Swaps in a minibinder against a CNP1-like protein

The target is a CNP1-like family protein from Chitinibacter.

Target sequence: MRSVCTLAIIFSISALSWAGPNSPNGANRDPRTGGKADFWDWFSDQPPEIPAEDNALIQPPKLNELKKWQEFSFPERNKSSKYYLALDSVTPGADEVVRYVVAVVPGSGASKSVIYEGMHCNSGQYRAYAWGKPDQTWTVGKTVNWKQITRGFNQWQYALTDRFCFFLESYNPDLIKRRFDFPVPERTLETLD

Starting binder: MSLFDRLSPEMQERYMRTTERMEERFRERYGDEGFEEKWPEPRQQFYREFFKKALRLGELRLQ

Predicted complex (target, then binder):
Amino acid sequence: MRSVCTLAIIFSISALSWAGPNSPNGANRDPRTGGKADFWDWFSDQPPEIPAEDNALIQPPKLNELKKWQEFSFPERNKSSKYYLALDSVTPGADEVVRYVVAVVPGSGASKSVIYEGMHCNSGQYRAYAWGKPDQTWTVGKTVNWKQITRGFNQWQYALTDRFCFFLESYNPDLIKRRFDFPVPERTLETLD
Amino acid sequence: MSLFDRLSPEMQERYMRTTERMEERFRERYGDEGFEEKWPEPRQQFYREFFKKALRLGELRLQ
């Protein structure tokens, strides 16, 4: 009499656990609501080392050539400021670093902050490369280290992870642009208000 | 059809690469024995969040 041997490499409890009335870590596990629930929290104390960057990859764009500034919003923002991403600056590099320009425009009419940054999705870190000046040239940073992306007041980098990163990887350019697929009027840095 | 089968080939590769990177980090941190204890919870969270994000972004085929 032959018995059928069932190979049981089961399980995936995980495949069924979310379908139940109470998933593990349940209703609080939302990318927008839980810092403790954020995927990066599992790795924050031992991020992988980031290789030294090729100088050609970190050259800032010309500020006067950026014409696709899109406003974005996030819960932790300074409510009196407006935050803009230059869509035509967004460059997913071959080194898995997404580089981009952000402008922060105070409601007071004070000087805009313009920052050229890189985001490394695999490690959940970012750094600044350069800061914009009023004449639309750059002050280039010399000793800015990689910093961990955290959710907090005025941390626009955290908000941008949802658009630039699919977990440990960057999106390709076309996917990143589709995340901002509403029509954006052409406007220059000087016109941001 | 599984949720994995509803991903494009590119997204299937991203899922597998990310899973492998996470497993490597957990084995490095906890060793092989500790990995078996520690990995199930983050794996469940990753699975849920990956497919939730894929659905939100239109990366899952309806059928």

Every structure here, and every gain, loss or tie, is computed rather than measured.

Trial 1 makes the swaps R21E, R43Y and E49Q in the starting binder, our template (the best design so far). Binder Arg21 forms a salt bridge with target Glu96 and a hydrogen bond to the Leu168 backbone, Arg43 has no stable partner, and Glu49 rests on target Phe167. Predicted affinity falls sharply. No reliable complex emerges, though an acid placed near target Glu96 is a plausible cause.

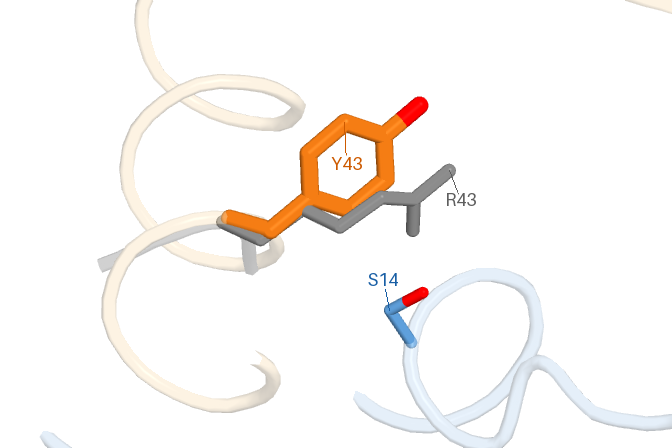
R43Y near target Ser14, overlaid on the template's pose, with the old side chain gray, the new orange and the target blue. Dashes in these pictures mark polar contacts in a single prediction; the description keeps to bonds found in a majority of the models.

Trial 2 combines R25W, F46W, R48S and F50L. Binder Arg25 lies against target Phe43, Pro48 and Leu168 and hydrogen-bonds to Asn122. The two phenylalanines together cover target Phe39, Phe166 and Phe167, while Arg48 grazes Ser17. The variant is far less likely to bind, by the model. Its placement is uncertain; perhaps two tryptophans overcrowd the interface.

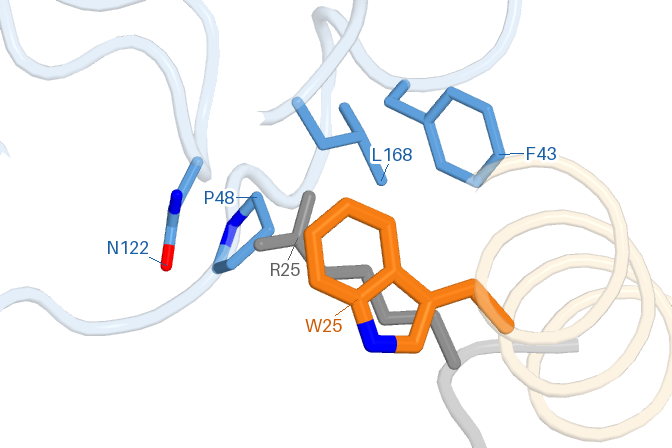
R25W with target Phe43, Pro48, Asn122 and Leu168.

Trial 3 tests L3F, R29F and Q44I. Binder Arg29 pairs with target Asp45, Gln44 brushes target Ile13, and Leu3 has no lasting contact. The result is far inferior by the score. Losing the salt bridge may matter, but there is no trustworthy pose to check.

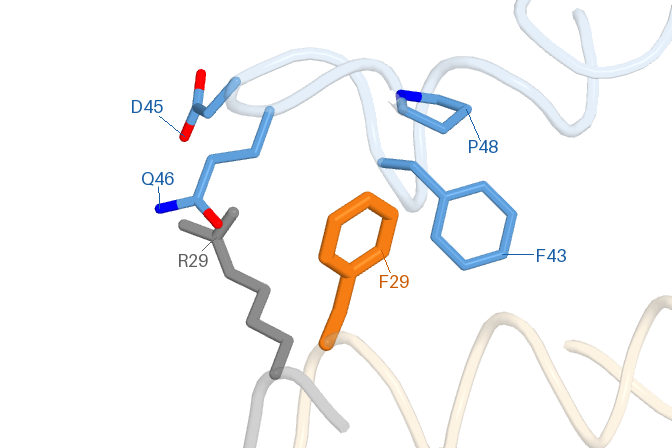
R29F with target Phe43, Asp45, Gln46 and Pro48.

Trial 4 brings E41Q, Q45M and E59G. Binder Glu41 and Gln45 lean on target Trp42, Gln45 with a hydrogen bond, and Glu59 pairs with target Arg178. Predicted affinity is about unchanged, so the template stays. The binder shifts, Met45 meets target Trp18, Gln41 only skims the surface, and Gly59 has no partner. The old contacts seem dispensable, or are offset by new ones.

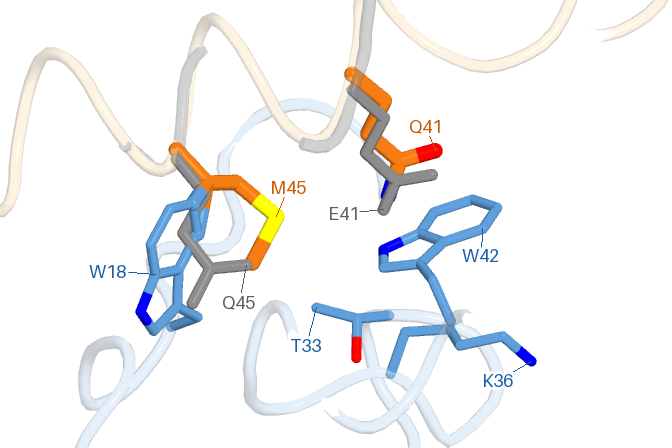
Q45M and E41Q with target Trp18, Thr33, Lys36 and Trp42, the template overlaid on the new pose.

Trial 5 introduces R14T, R29H, A54L and L57M. Binder Arg14 and Arg29 form salt bridges with target Glu169 and Asp45, respectively. Ala54 grazes target Phe166, and Leu57 rests on target Tyr171 and Arg179. The set is predicted to diminish binding. All four new residues pack against the target, but both bridges vanish, suggesting that added packing does not repay the lost charge pairs.

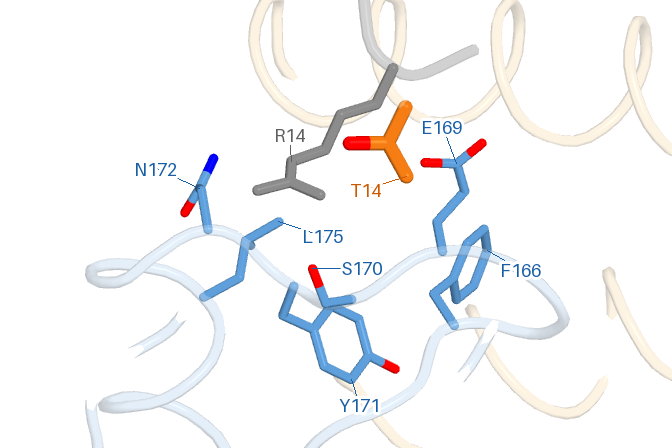
R14T with target Phe166, Glu169 and Ser170.

Trial 6 makes E10V, F46L and K53R. Binder Glu10 hydrogen-bonds to target Asn172, and Phe46 touches target Phe39 and Phe167. Lys53 lies across target Phe166 and Phe167, pairing with Asp162 and bonding to nearby backbone. Predicted affinity falls. Val10 loses contact, Leu46 keeps the same partners, and Arg53 retains the backbone bonds without the salt bridge. Either polar loss, or the smaller side chain at 46, could be responsible.

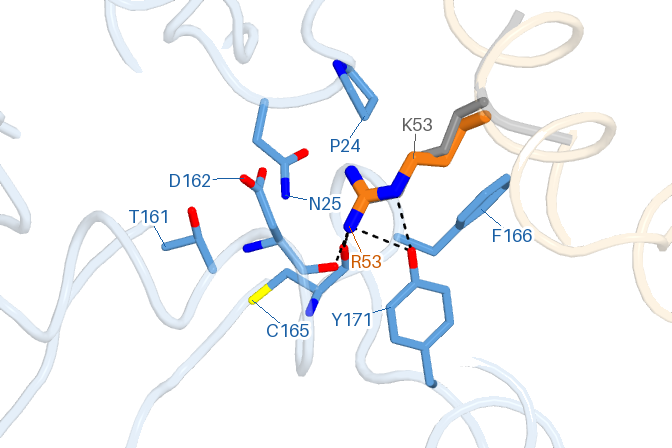
K53R with target Asp162, Cys165 and Phe166, the template overlaid on the new pose.

Trial 7 tries M11E, R21K and E28R. Binder Met11 sits on target Phe166, Arg21 holds target Glu96 and the Leu168 backbone, and Glu28 is free. By the score, this variant is far inferior. Glu11 leaves the ring, and Lys21 pairs with target Glu169 instead, losing the backbone bond. A carboxylate probably suits the aromatic surface poorly, and lysine offers fewer hydrogen bonds than arginine.

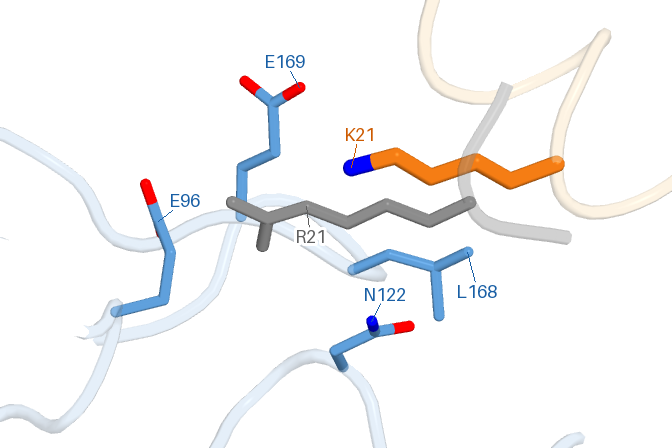
R21K with target Glu96, Asn122, Leu168 and Glu169.

Trial 8 combines M22I, Y47Q and E49R. Binder Met22 contacts target Phe39 and Phe43, Glu49 contacts target Phe167, and Tyr47 has no regular partner. The model rates the design less likely to bind. Arg49 gains a salt bridge to target Asp38, but Ile22 trades both rings for Leu168, and hydrogen bonds break along the binder's first helix. Branched isoleucine may lack methionine's reach.

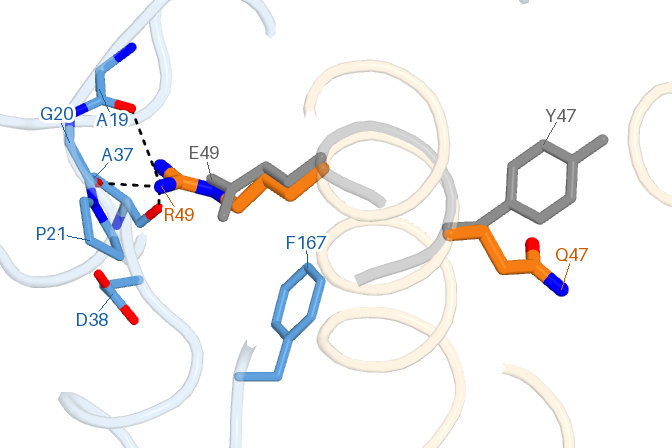
E49R and Y47Q with target Ala37, Asp38 and Phe167, the template overlaid on the new pose.

Trial 9 tests R21N, R25G and E49A. Between them, the binder's two arginines engage target Phe43, Pro48, Glu96, Asn122 and Leu168, while Glu49 lies on Phe167. Predicted affinity falls steeply. The binder cannot be placed with confidence. Shorter side chains presumably miss these partners, and glycine may also loosen the helix.

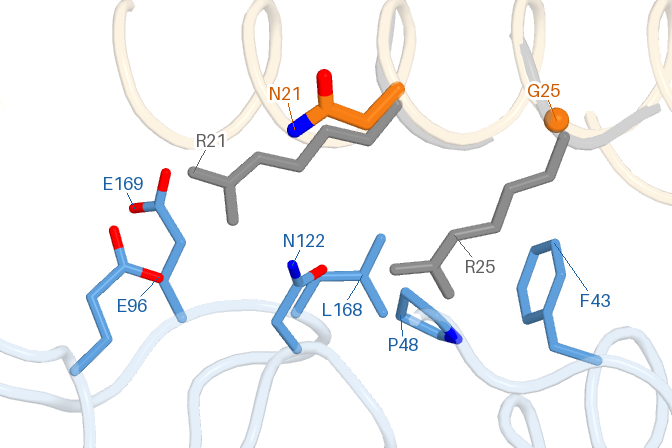
R25G and R21N with target Phe43, Glu96, Asn122 and Leu168, overlaid on the template's pose.

Trial 10 makes R21Q, R25K, F26Y and L57R. Besides the same arginines, this changes binder Phe26, on target Trp42 and Phe43, and Leu57, on target Tyr171 and Arg179. These swaps are predicted to diminish binding. Gln21 and Lys25 both hydrogen-bond to target Asn122, and Arg57 finds Asp162. However, the bridge to target Glu96 is gone and Tyr26 misses Trp42, losses that may outweigh the gains.

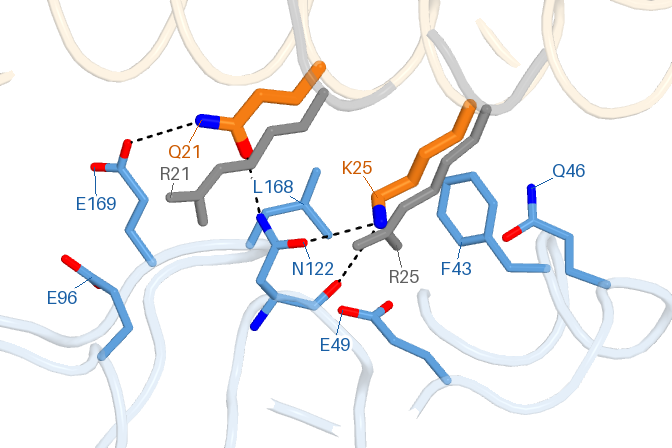
R25K and R21Q with target Phe43, Glu96, Asn122 and Glu169.

Trial 11 introduces E49M, L55Y and Q63N. Binder Glu49, in the second helix, touches target Phe167, and the other two have no consistent contact. Predicted affinity rises, and all three swaps enter the template. Met49 spreads over target Asp38, Phe39, Trp42 and Phe167, while Tyr55 and Asn63 stay free. A flexible nonpolar chain among these rings is the likeliest explanation, although it is not tested alone.

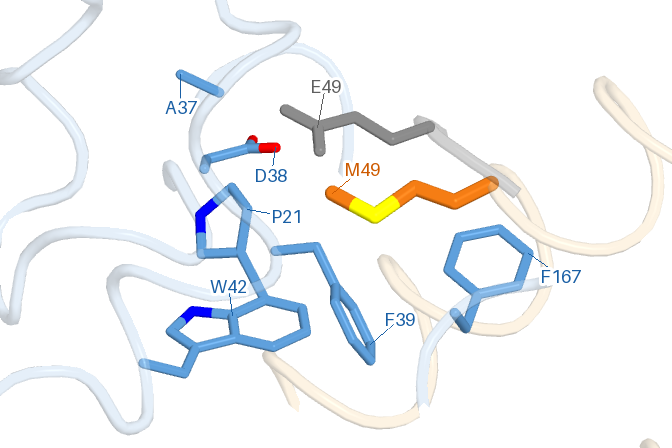
E49M with target Asp38, Phe39, Trp42 and Phe167.

Trial 12 applies R21N, M22W, Y47F and R48M. In the new template's shifted pose, Arg21 touches target Leu168 and pairs with Glu169, and Met22 meets target Phe39, Trp42 and Phe43. Tyr47 rests on target Ile10, and Arg48 brushes Ser17. Binding becomes far less likely, by the model. Trp22 still finds aromatic partners, but Asn21 and Phe47 hardly reach the target and Met48 is free. The missing charge at 21 or the bulk at 22 may be to blame.

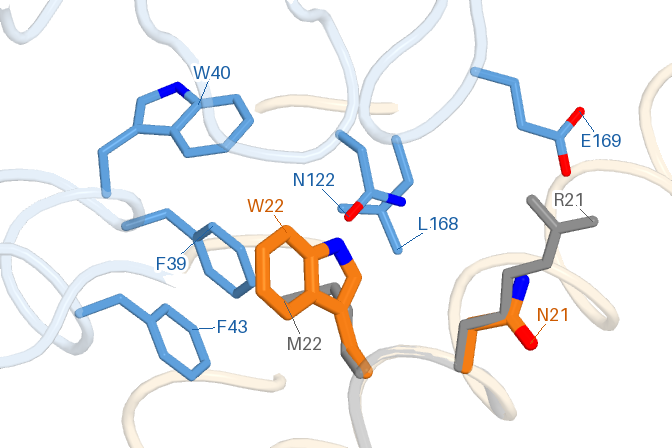
M22W and R21N with target Phe39, Trp40, Phe43 and Glu169, the template overlaid on the new pose.

Trial 13 brings T18Q, R29K and K53E. Binder Thr18 touches target Leu168, while Arg29 and Lys53 pair with target Asp45 and Asp162, respectively. The design is inferior by the score. Gln18 adds hydrogen bonds to the target backbone, and Lys29 keeps the bridge. Glu53 reaches target Arg179 but also sits close to Asp162, so repulsion between the acids is a reasonable suspect.

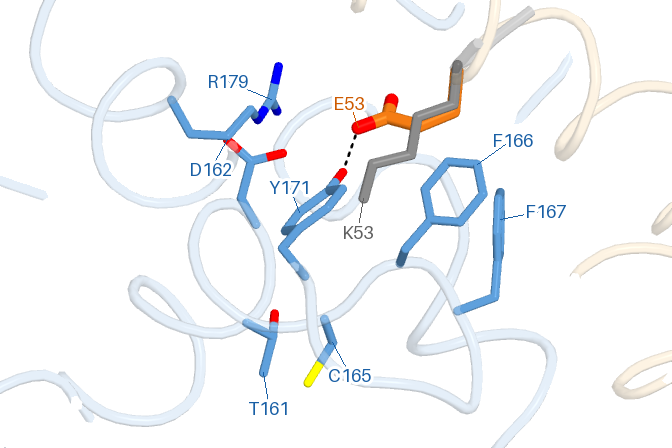
K53E with target Asp162, Tyr171 and Arg179.

Trial 14 tries M22E, K53F and R56Y. Binder Met22 lies among target Phe39, Trp42 and Phe43, and both Lys53 and Arg56 pair with target Asp162. The combination is predicted to diminish binding greatly. No dependable pose results. Placing an acid among rings while removing both partners of target Asp162 probably strains two sites at once.

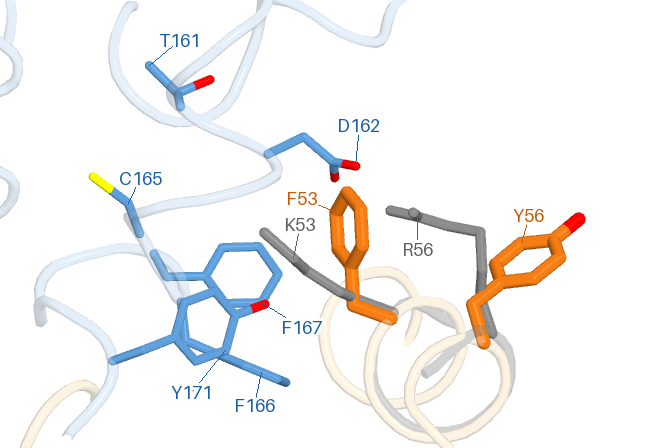
K53F and R56Y with target Asp162, Phe166 and Phe167, overlaid on the template's pose.

Trial 15 combines T18Q, T19V, R29K and L57V. Binder Thr18 touches target Leu168, Thr19 is free, Arg29 pairs with target Asp45, and Leu57 contacts target Phe166, Tyr171 and Arg179. The variant is superior by the score and becomes the template. Gln18 hydrogen-bonds to the backbone of target Phe166 and Leu168, and Lys29 keeps the bridge while bonding to the target's Trp42 backbone. The valines make little or no contact. The new bonds plausibly help, and their presence in trial 13 adds to the suspicion on K53E, though the valines also differ between those trials.

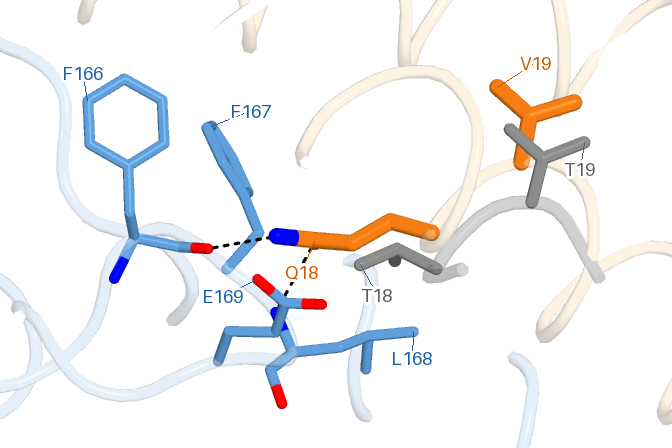
T18Q and T19V with target Phe166, Phe167, Leu168 and Glu169.

The best design overall carries T18Q, T19V, R29K, E49M, L55Y, L57V and Q63N. It is far superior to the start by the score, with a confidently predicted interface.

Final binder: MSLFDRLSPEMQERYMRQVERMEERFREKYGDEGFEEKWPEPRQQFYRMFFKKAYRVGELRLN

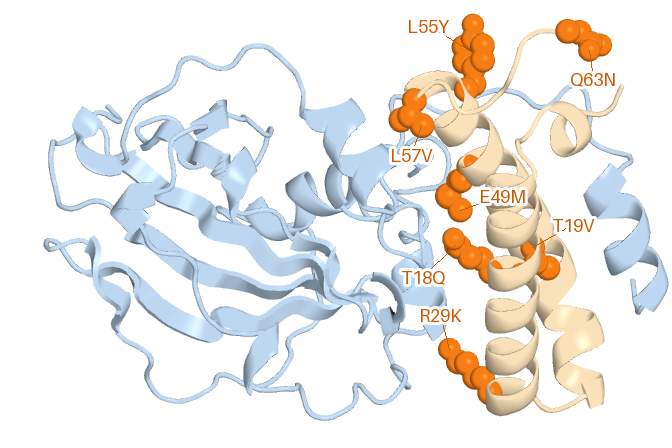
The final complex, with the target pale blue, the binder pale orange and the changed side chains as orange spheres.

The predictions favor a binder that covers two aromatic patches on the target with nonpolar side chains. Binder Met22 and Phe26 meet target Trp42 and Phe43, binder Met11 and Phe50 cover the patch of target Phe166 and Phe167, and binder Phe46 and Met49 span both.

Around this core they favor long polar side chains: glutamine at binder position 18 to reach the target backbone, and arginine at 25 for target Asn122. Positive charges should face the target's acids, with binder Arg14 and Arg17 at Glu169, Arg21 at Glu96 and Glu169, Lys29 at Asp45, and Lys53 and Arg56 at Asp162.

They argue against acids at binder positions 11, 21, 22 and 53, shorter side chains at 21 and 25, and new aromatic bulk at 22, 25, 29, 46 or 53. Because every swap is tested alongside others, each of these preferences remains an inference.